Target, a DUF1036 domain-containing protein from Pseudomonadota: MRRFLILLATLSIVYAPNAAQAWFKFRNKTSATVWVSFLWYSPGCSDGGDWTKKGWWKLEPGQIKTVFGGDLQSVNTYYYYYAESSDGTKWSGPFNICVPPSAYEWCINTCCSPTCRTVGFREKYIGSYNNYTVNLVK

Starting nanobody, numbered sequentially along its chain: QVQLQESGGGLVQPGGSLRLSCAASGFDFSDYGMSWVRQAPGEGREWVSSINPNGGRSYYADSVKGRFTIARDNVKNTLYLLMDSLKSDDTAVYYCARVTLPDYEYSWGQGTQVTVSS

All structures and effects on binding here are computed rather than measured, so they may be mistaken.

## Mutant 1: Leu101Tyr

Leu101Tyr replaces a CDR3 leucine that sits among the target's Leu39, Trp51, Tyr80 and Phe95. The mutant is predicted to bind more weakly than the starting design, which remains the running best. No reliable pose emerges for it. These strand residues form a hydrophobic patch, which may suit a compact aliphatic side chain better than a larger ring with a polar tip.

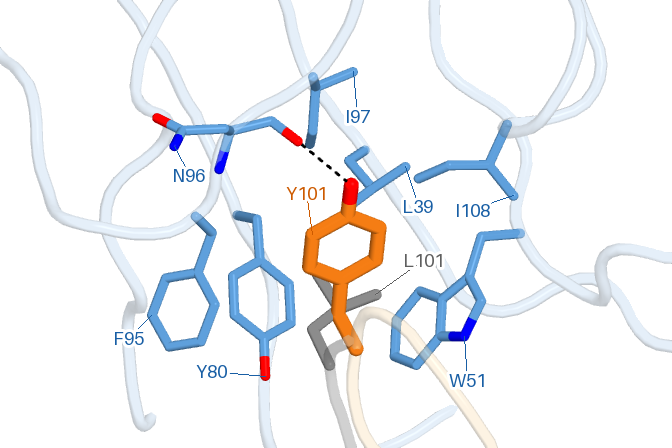
Leu101Tyr, with the old side chain in gray, the new one in orange and target residues, including Leu39, Trp51, Tyr80 and Phe95, in blue. Each close-up shows one of several predicted models, with close polar atoms joined by dashes; only those that persist from model to model count as bonds in the text.

## Mutant 2: Ser50Ile

Ser50 in CDR2 lies against the target's Tyr41 and hydrogen-bonds to it. With Ser50Ile, predicted affinity is lower, so serine stays. The new contacts are uncertain, but isoleucine has no hydroxyl to make that bond, and its branched side chain may crowd the tyrosine.

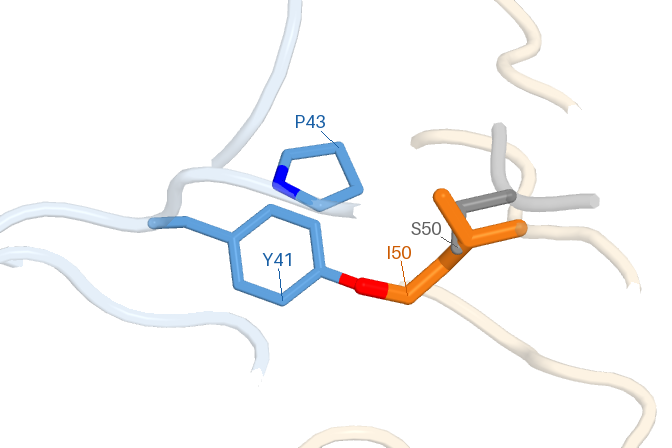
Ser50Ile beside target residues Tyr41 and Pro43.

## Mutant 3: Asn52Tyr

Asn52Tyr puts an aromatic ring in place of a CDR2 asparagine that only grazes the target's Gln73, Ser74 and Val75. The substitution is computed to be unfavorable and is dropped. The tyrosine cannot be placed with confidence; possibly there is too little room beside the short helical stretch at target Gln73 and Ser74.

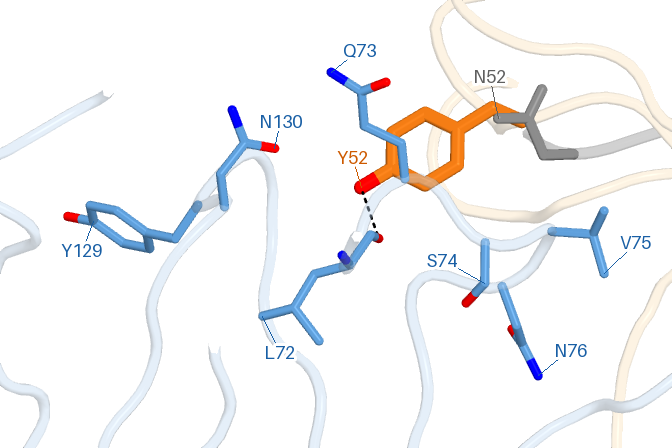
Asn52Tyr with the target segment from Leu72 to Asn76.

## Mutant 4: Asn52Arg

Asn52Arg swaps the same asparagine, at the edge of target residues Gln73 to Val75, for a long, positively charged side chain. The modelled interaction gets weaker, and Asn52 is retained. Again there is no dependable pose. Tyrosine and arginine differ chemically, so their shared bulk or the loss of the small amide is the likelier cause.

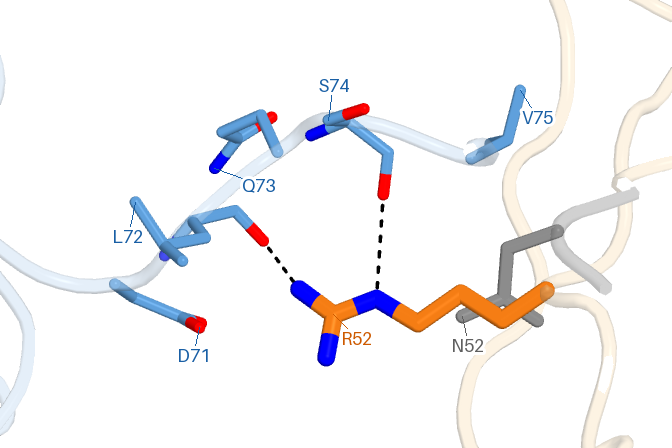
Asn52Arg with the target segment from Asp71 to Val75.

## Mutant 5: Val99Met

Val99Met lengthens a CDR3 side chain that rests on the target's Tyr41 and Trp51. It is predicted to destabilize the complex, and the running best is unchanged. Where the methionine would lie is unclear. Both residues are hydrophobic, which suggests that the short, branched shape of valine matters against these rings.

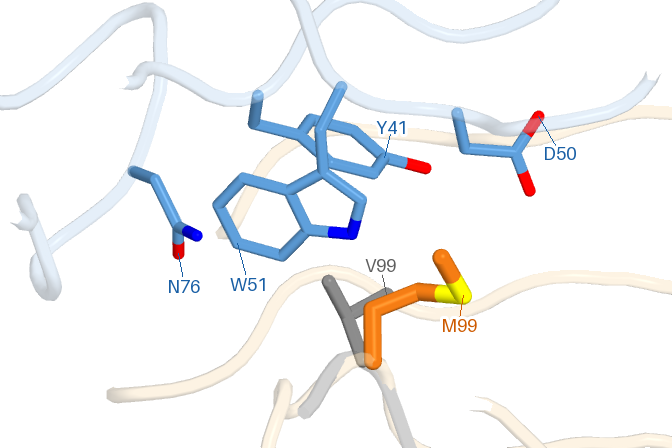
Val99Met near target residues Tyr41, Asp50, Trp51 and Asn76.

## Mutant 6: Arg57Tyr

Arg57Tyr replaces a CDR2 arginine that leans on the target's Ser74. This mutant is predicted to bind more tightly and becomes the running best. Tyr57 keeps the Ser74 contact and adds a hydrogen bond to Asp71 in a target loop. The rigid ring probably presents its hydroxyl to the carboxylate, which the flexible arginine does not engage despite its complementary charge.

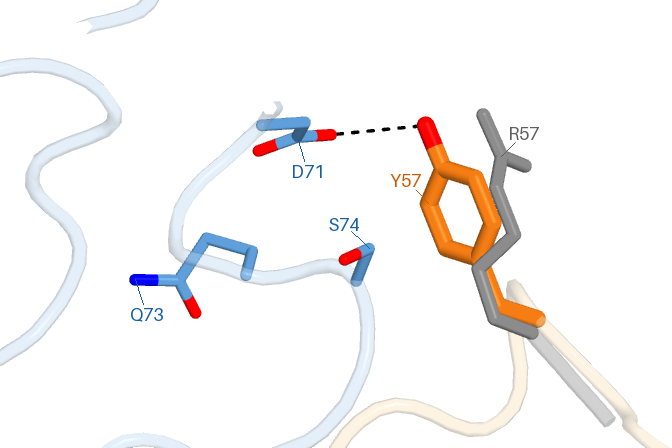
Arg57Tyr beside target residues Asp71, Gln73 and Ser74.

## Mutant 7: Val99Ala

Val99Ala trims the valine that contacts target Tyr41 and Trp51 down to a methyl group. Predicted affinity is far lower than for the running best, so valine is kept. The pose is unresolved, but alanine would probably leave a gap against the rings. Together with Val99Met, this points to a site that needs a close match in size and shape.

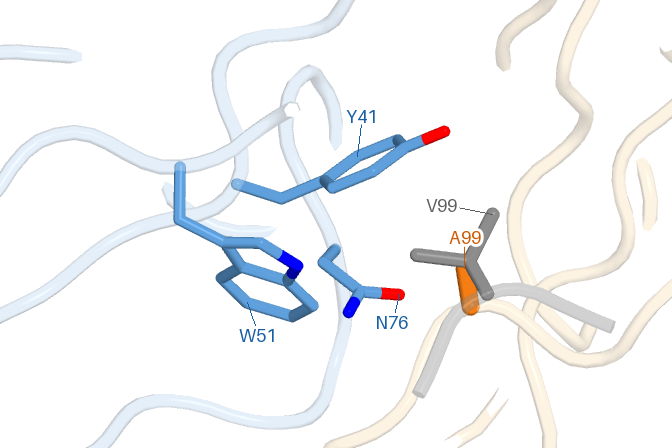
Val99Ala with target residues Tyr41, Trp51 and Asn76.

## Mutant 8: Tyr57Thr and Leu101Trp

Tyr57Thr shortens the residue that bonds to target Asp71 and touches Ser74, while Leu101Trp enlarges the one seated among target Leu39, Trp51, Tyr80 and Phe95. The pair is computed to be strongly unfavorable, and neither is carried forward. Neither new side chain has a trustworthy position. Threonine may fall short of Asp71 and tryptophan may overfill the patch, but their effects cannot be separated.

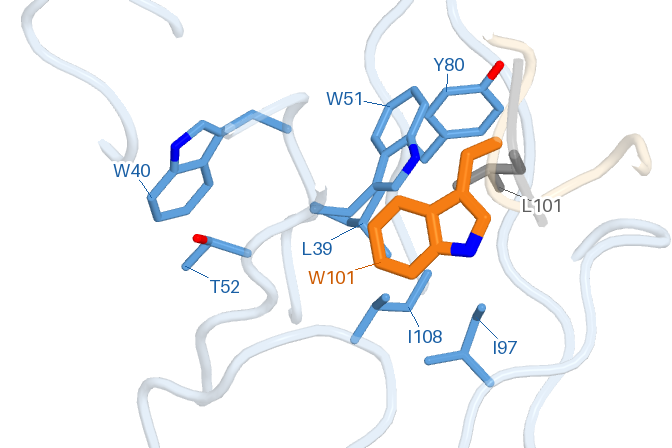
Leu101Trp, with the mutant laid onto the earlier design's pose, among target residues including Leu39, Trp51, Tyr80 and Ile108.

## Mutant 9: Ser50Ala

Ser50Ala removes the hydroxyl from the CDR2 serine that touches and hydrogen-bonds to target Tyr41. The modelled interaction gets weaker, so Ser50 remains. Alanine still lies against Tyr41, but the hydrogen bond is gone. Since a small and a large nonpolar replacement both fare worse, the hydroxyl is probably what this position contributes.

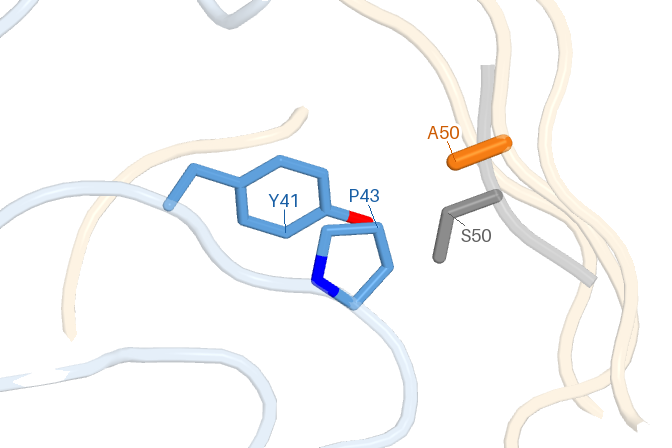
Ser50Ala next to target residues Tyr41 and Pro43.

## Mutant 10: Asp103Ser

Asp103Ser takes a negative charge out of CDR3, at a residue that only brushes the target's Asn96. The mutant is predicted to bind more weakly and is set aside. Ser103 makes no lasting contact with the target. So small a change in contacts does not explain the result, though the aspartate might help shape the loop.

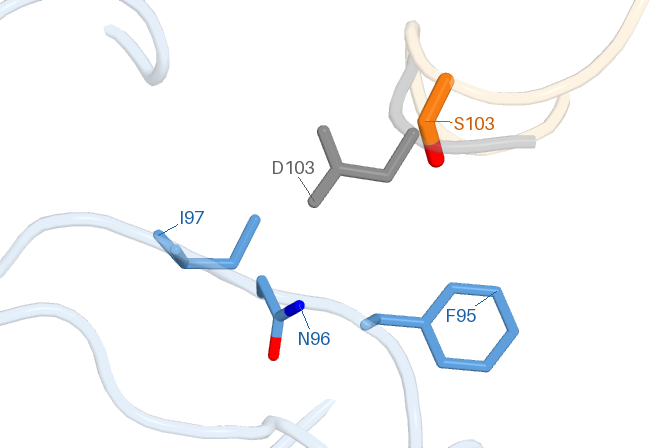
Asp103Ser near target residues Phe95, Asn96 and Ile97.

## Mutant 11: Pro102Ala

In the running best, Pro102 of CDR3 contacts the target's Trp51 and Ile108. Pro102Ala is predicted to stabilize the complex and is carried forward alongside Tyr57. Ala102 rests on target Phe95 instead, and its neighbors gain contacts: binder Thr100 meets target Tyr78, and binder Tyr104 meets target Trp51. Removing proline's backbone constraint may let the whole loop settle more closely onto this aromatic surface.

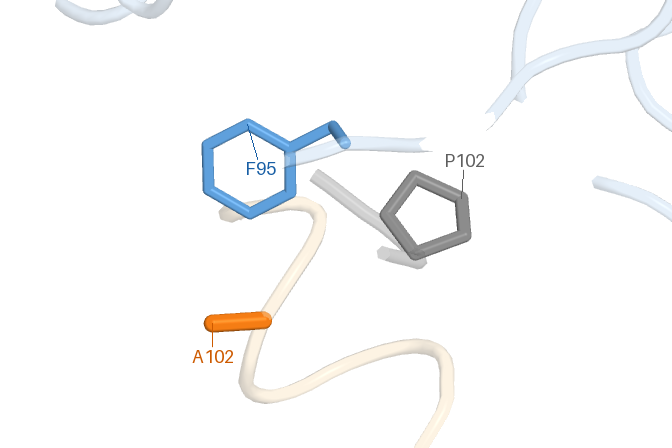
Pro102Ala beside target Phe95, with the old binder laid onto the new pose.

## Mutant 12: Pro53His

Pro53His replaces a CDR2 proline that sits against the target's Thr77. Predicted affinity is higher, and the substitution joins the running best. His53 keeps the Thr77 contact and also reaches target Gln73, which it touches and hydrogen-bonds to. A larger, polar ring seems to suit these polar neighbors, whereas proline's side chain offers no hydrogen bond.

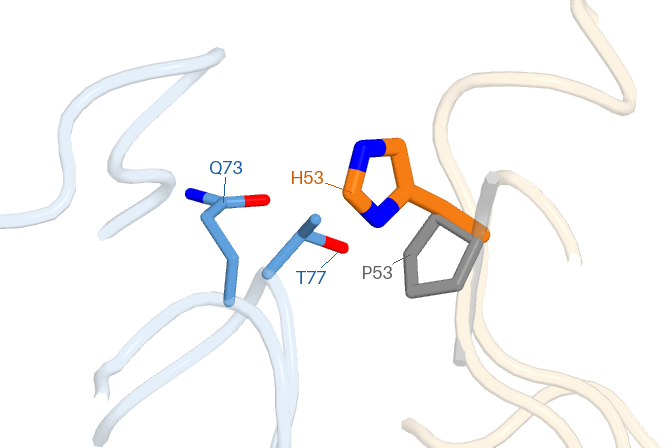
Pro53His with target residues Gln73 and Thr77.

## Mutant 13: Leu101Trp and Glu105Arg

This mutant combines Leu101Trp and Glu105Arg in CDR3. Leu101 occupies the patch of target Leu39, Trp51, Tyr80 and Phe95, with a backbone hydrogen bond to Tyr80, and Glu105 hydrogen-bonds to target Trp51. The modelled interaction gets much weaker, and both substitutions are discarded.

Trp101 keeps the leucine's contacts and extends to target Ile97 and Ile108, while Arg105 loses the Trp51 bond and only skims target Asn96. Touching more of the target does not guarantee a better fit. Both mutants containing Trp101 fare very poorly, which hints at crowding, but neither tests it alone.

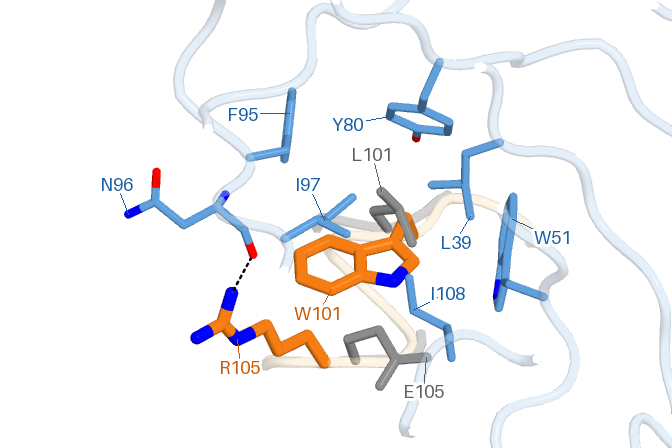
Leu101Trp and Glu105Arg among target residues including Trp51, Tyr80, Phe95, Asn96 and Ile108.

## Mutant 14: Tyr106Arg

Tyr106Arg changes a CDR3 tyrosine in marginal contact with the target's Phe95 and Asn96. Predicted affinity is about the same, and the running best stays as it is. Arg106 has no persistent partner on the target. The position appears too peripheral for the lost ring or the added charge to matter much.

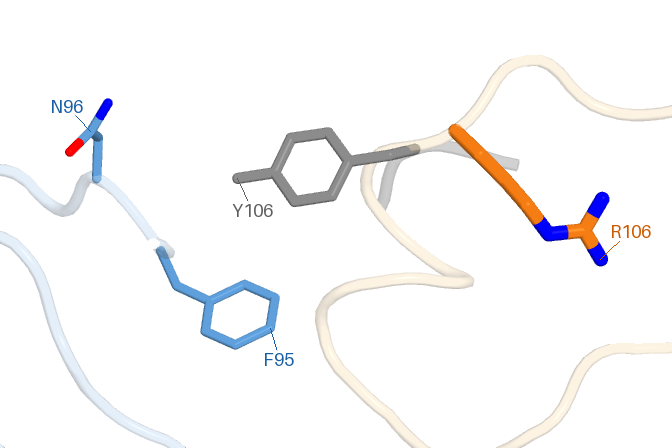
Tyr106Arg near target residues Phe95 and Asn96.

## Mutant 15: Glu105Gln and Tyr106Arg

Glu105Gln neutralizes the glutamate that hydrogen-bonds to target Trp51, and Tyr106Arg again replaces the tyrosine at the fringe of target Phe95 and Asn96. Together they are computed to be favorable, and both enter the running best.

Gln105 gives up the Trp51 bond and lightly touches target Phe95, Asn96 and Ile97, while Arg106 still finds no regular partner. Because Tyr106Arg alone makes little difference, the gain probably comes from Glu105Gln, at least when Arg106 is present. The contacts do not account for it. One possibility is that a neutral amide costs less than a carboxylate to draw out of water beside a hydrophobic surface.

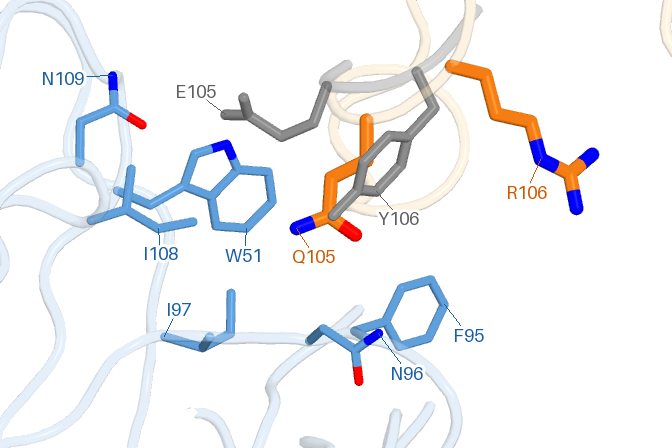
Glu105Gln and Tyr106Arg with target residues including Trp51, Phe95, Asn96 and Ile97.

## The overall best design

Mutant 15 is the best of the series and is predicted to bind far more tightly than the starting nanobody. It carries Pro53His, Arg57Tyr, Pro102Ala, Glu105Gln and Tyr106Arg, and its interface is modelled with confidence.

Its sequence: QVQLQESGGGLVQPGGSLRLSCAASGFDFSDYGMSWVRQAPGEGREWVSSINHNGGYSYYADSVKGRFTIARDNVKNTLYLLMDSLKSDDTAVYYCARVTLADYQRSWGQGTQVTVSS

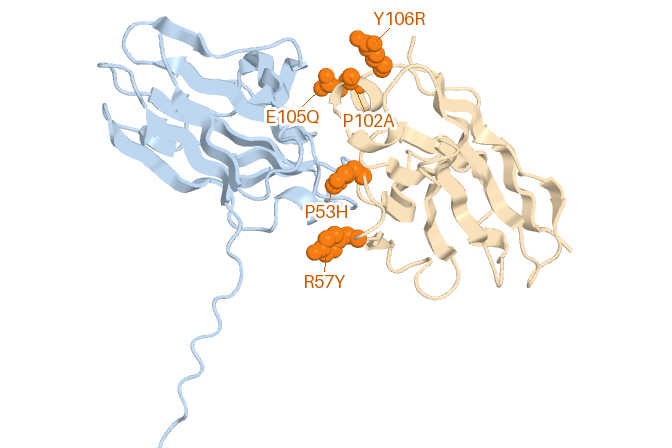
The whole final complex, with the target in pale blue, the binder in pale orange and the side chains that differ from the start as orange spheres.

## What this target wants from a binder

The predictions favor a CDR3 that fits medium-sized aliphatic side chains onto the target's aromatic strands. Binder Val99 lies on target Tyr41, Trp51 and Asn76, and binder Leu101 on target Leu39, Trp51, Tyr80 and Phe95, with backbone hydrogen bonds to Asn76 and Tyr80 respectively. Alanine is preferred to proline at binder position 102, where it meets target Phe95 and appears to let Thr100 and Tyr104 join the interface. At the loop's margin, the models favor aspartate at 103 and glutamine at 105, the latter tested only with Arg106.

In CDR2, the predictions favor well-placed polar groups. Binder Ser50 hydrogen-bonds to target Tyr41, and binder Tyr57 to target Asp71. Binder Asn52 and Tyr59 bond to the target backbone at Gln73 and Ser74 respectively. His53 rests against target Gln73 and Thr77, although its hydrogen bond is absent from the final model. The binder's Asp31, Tyr32 and Trp47 complete the interface, but like Tyr59 they are never varied.

The predictions argue against removing the hydroxyl at binder position 50, adding bulk at 52, shrinking or lengthening Val99, exchanging Asp103 for serine, and placing tyrosine, or probably tryptophan, at 101.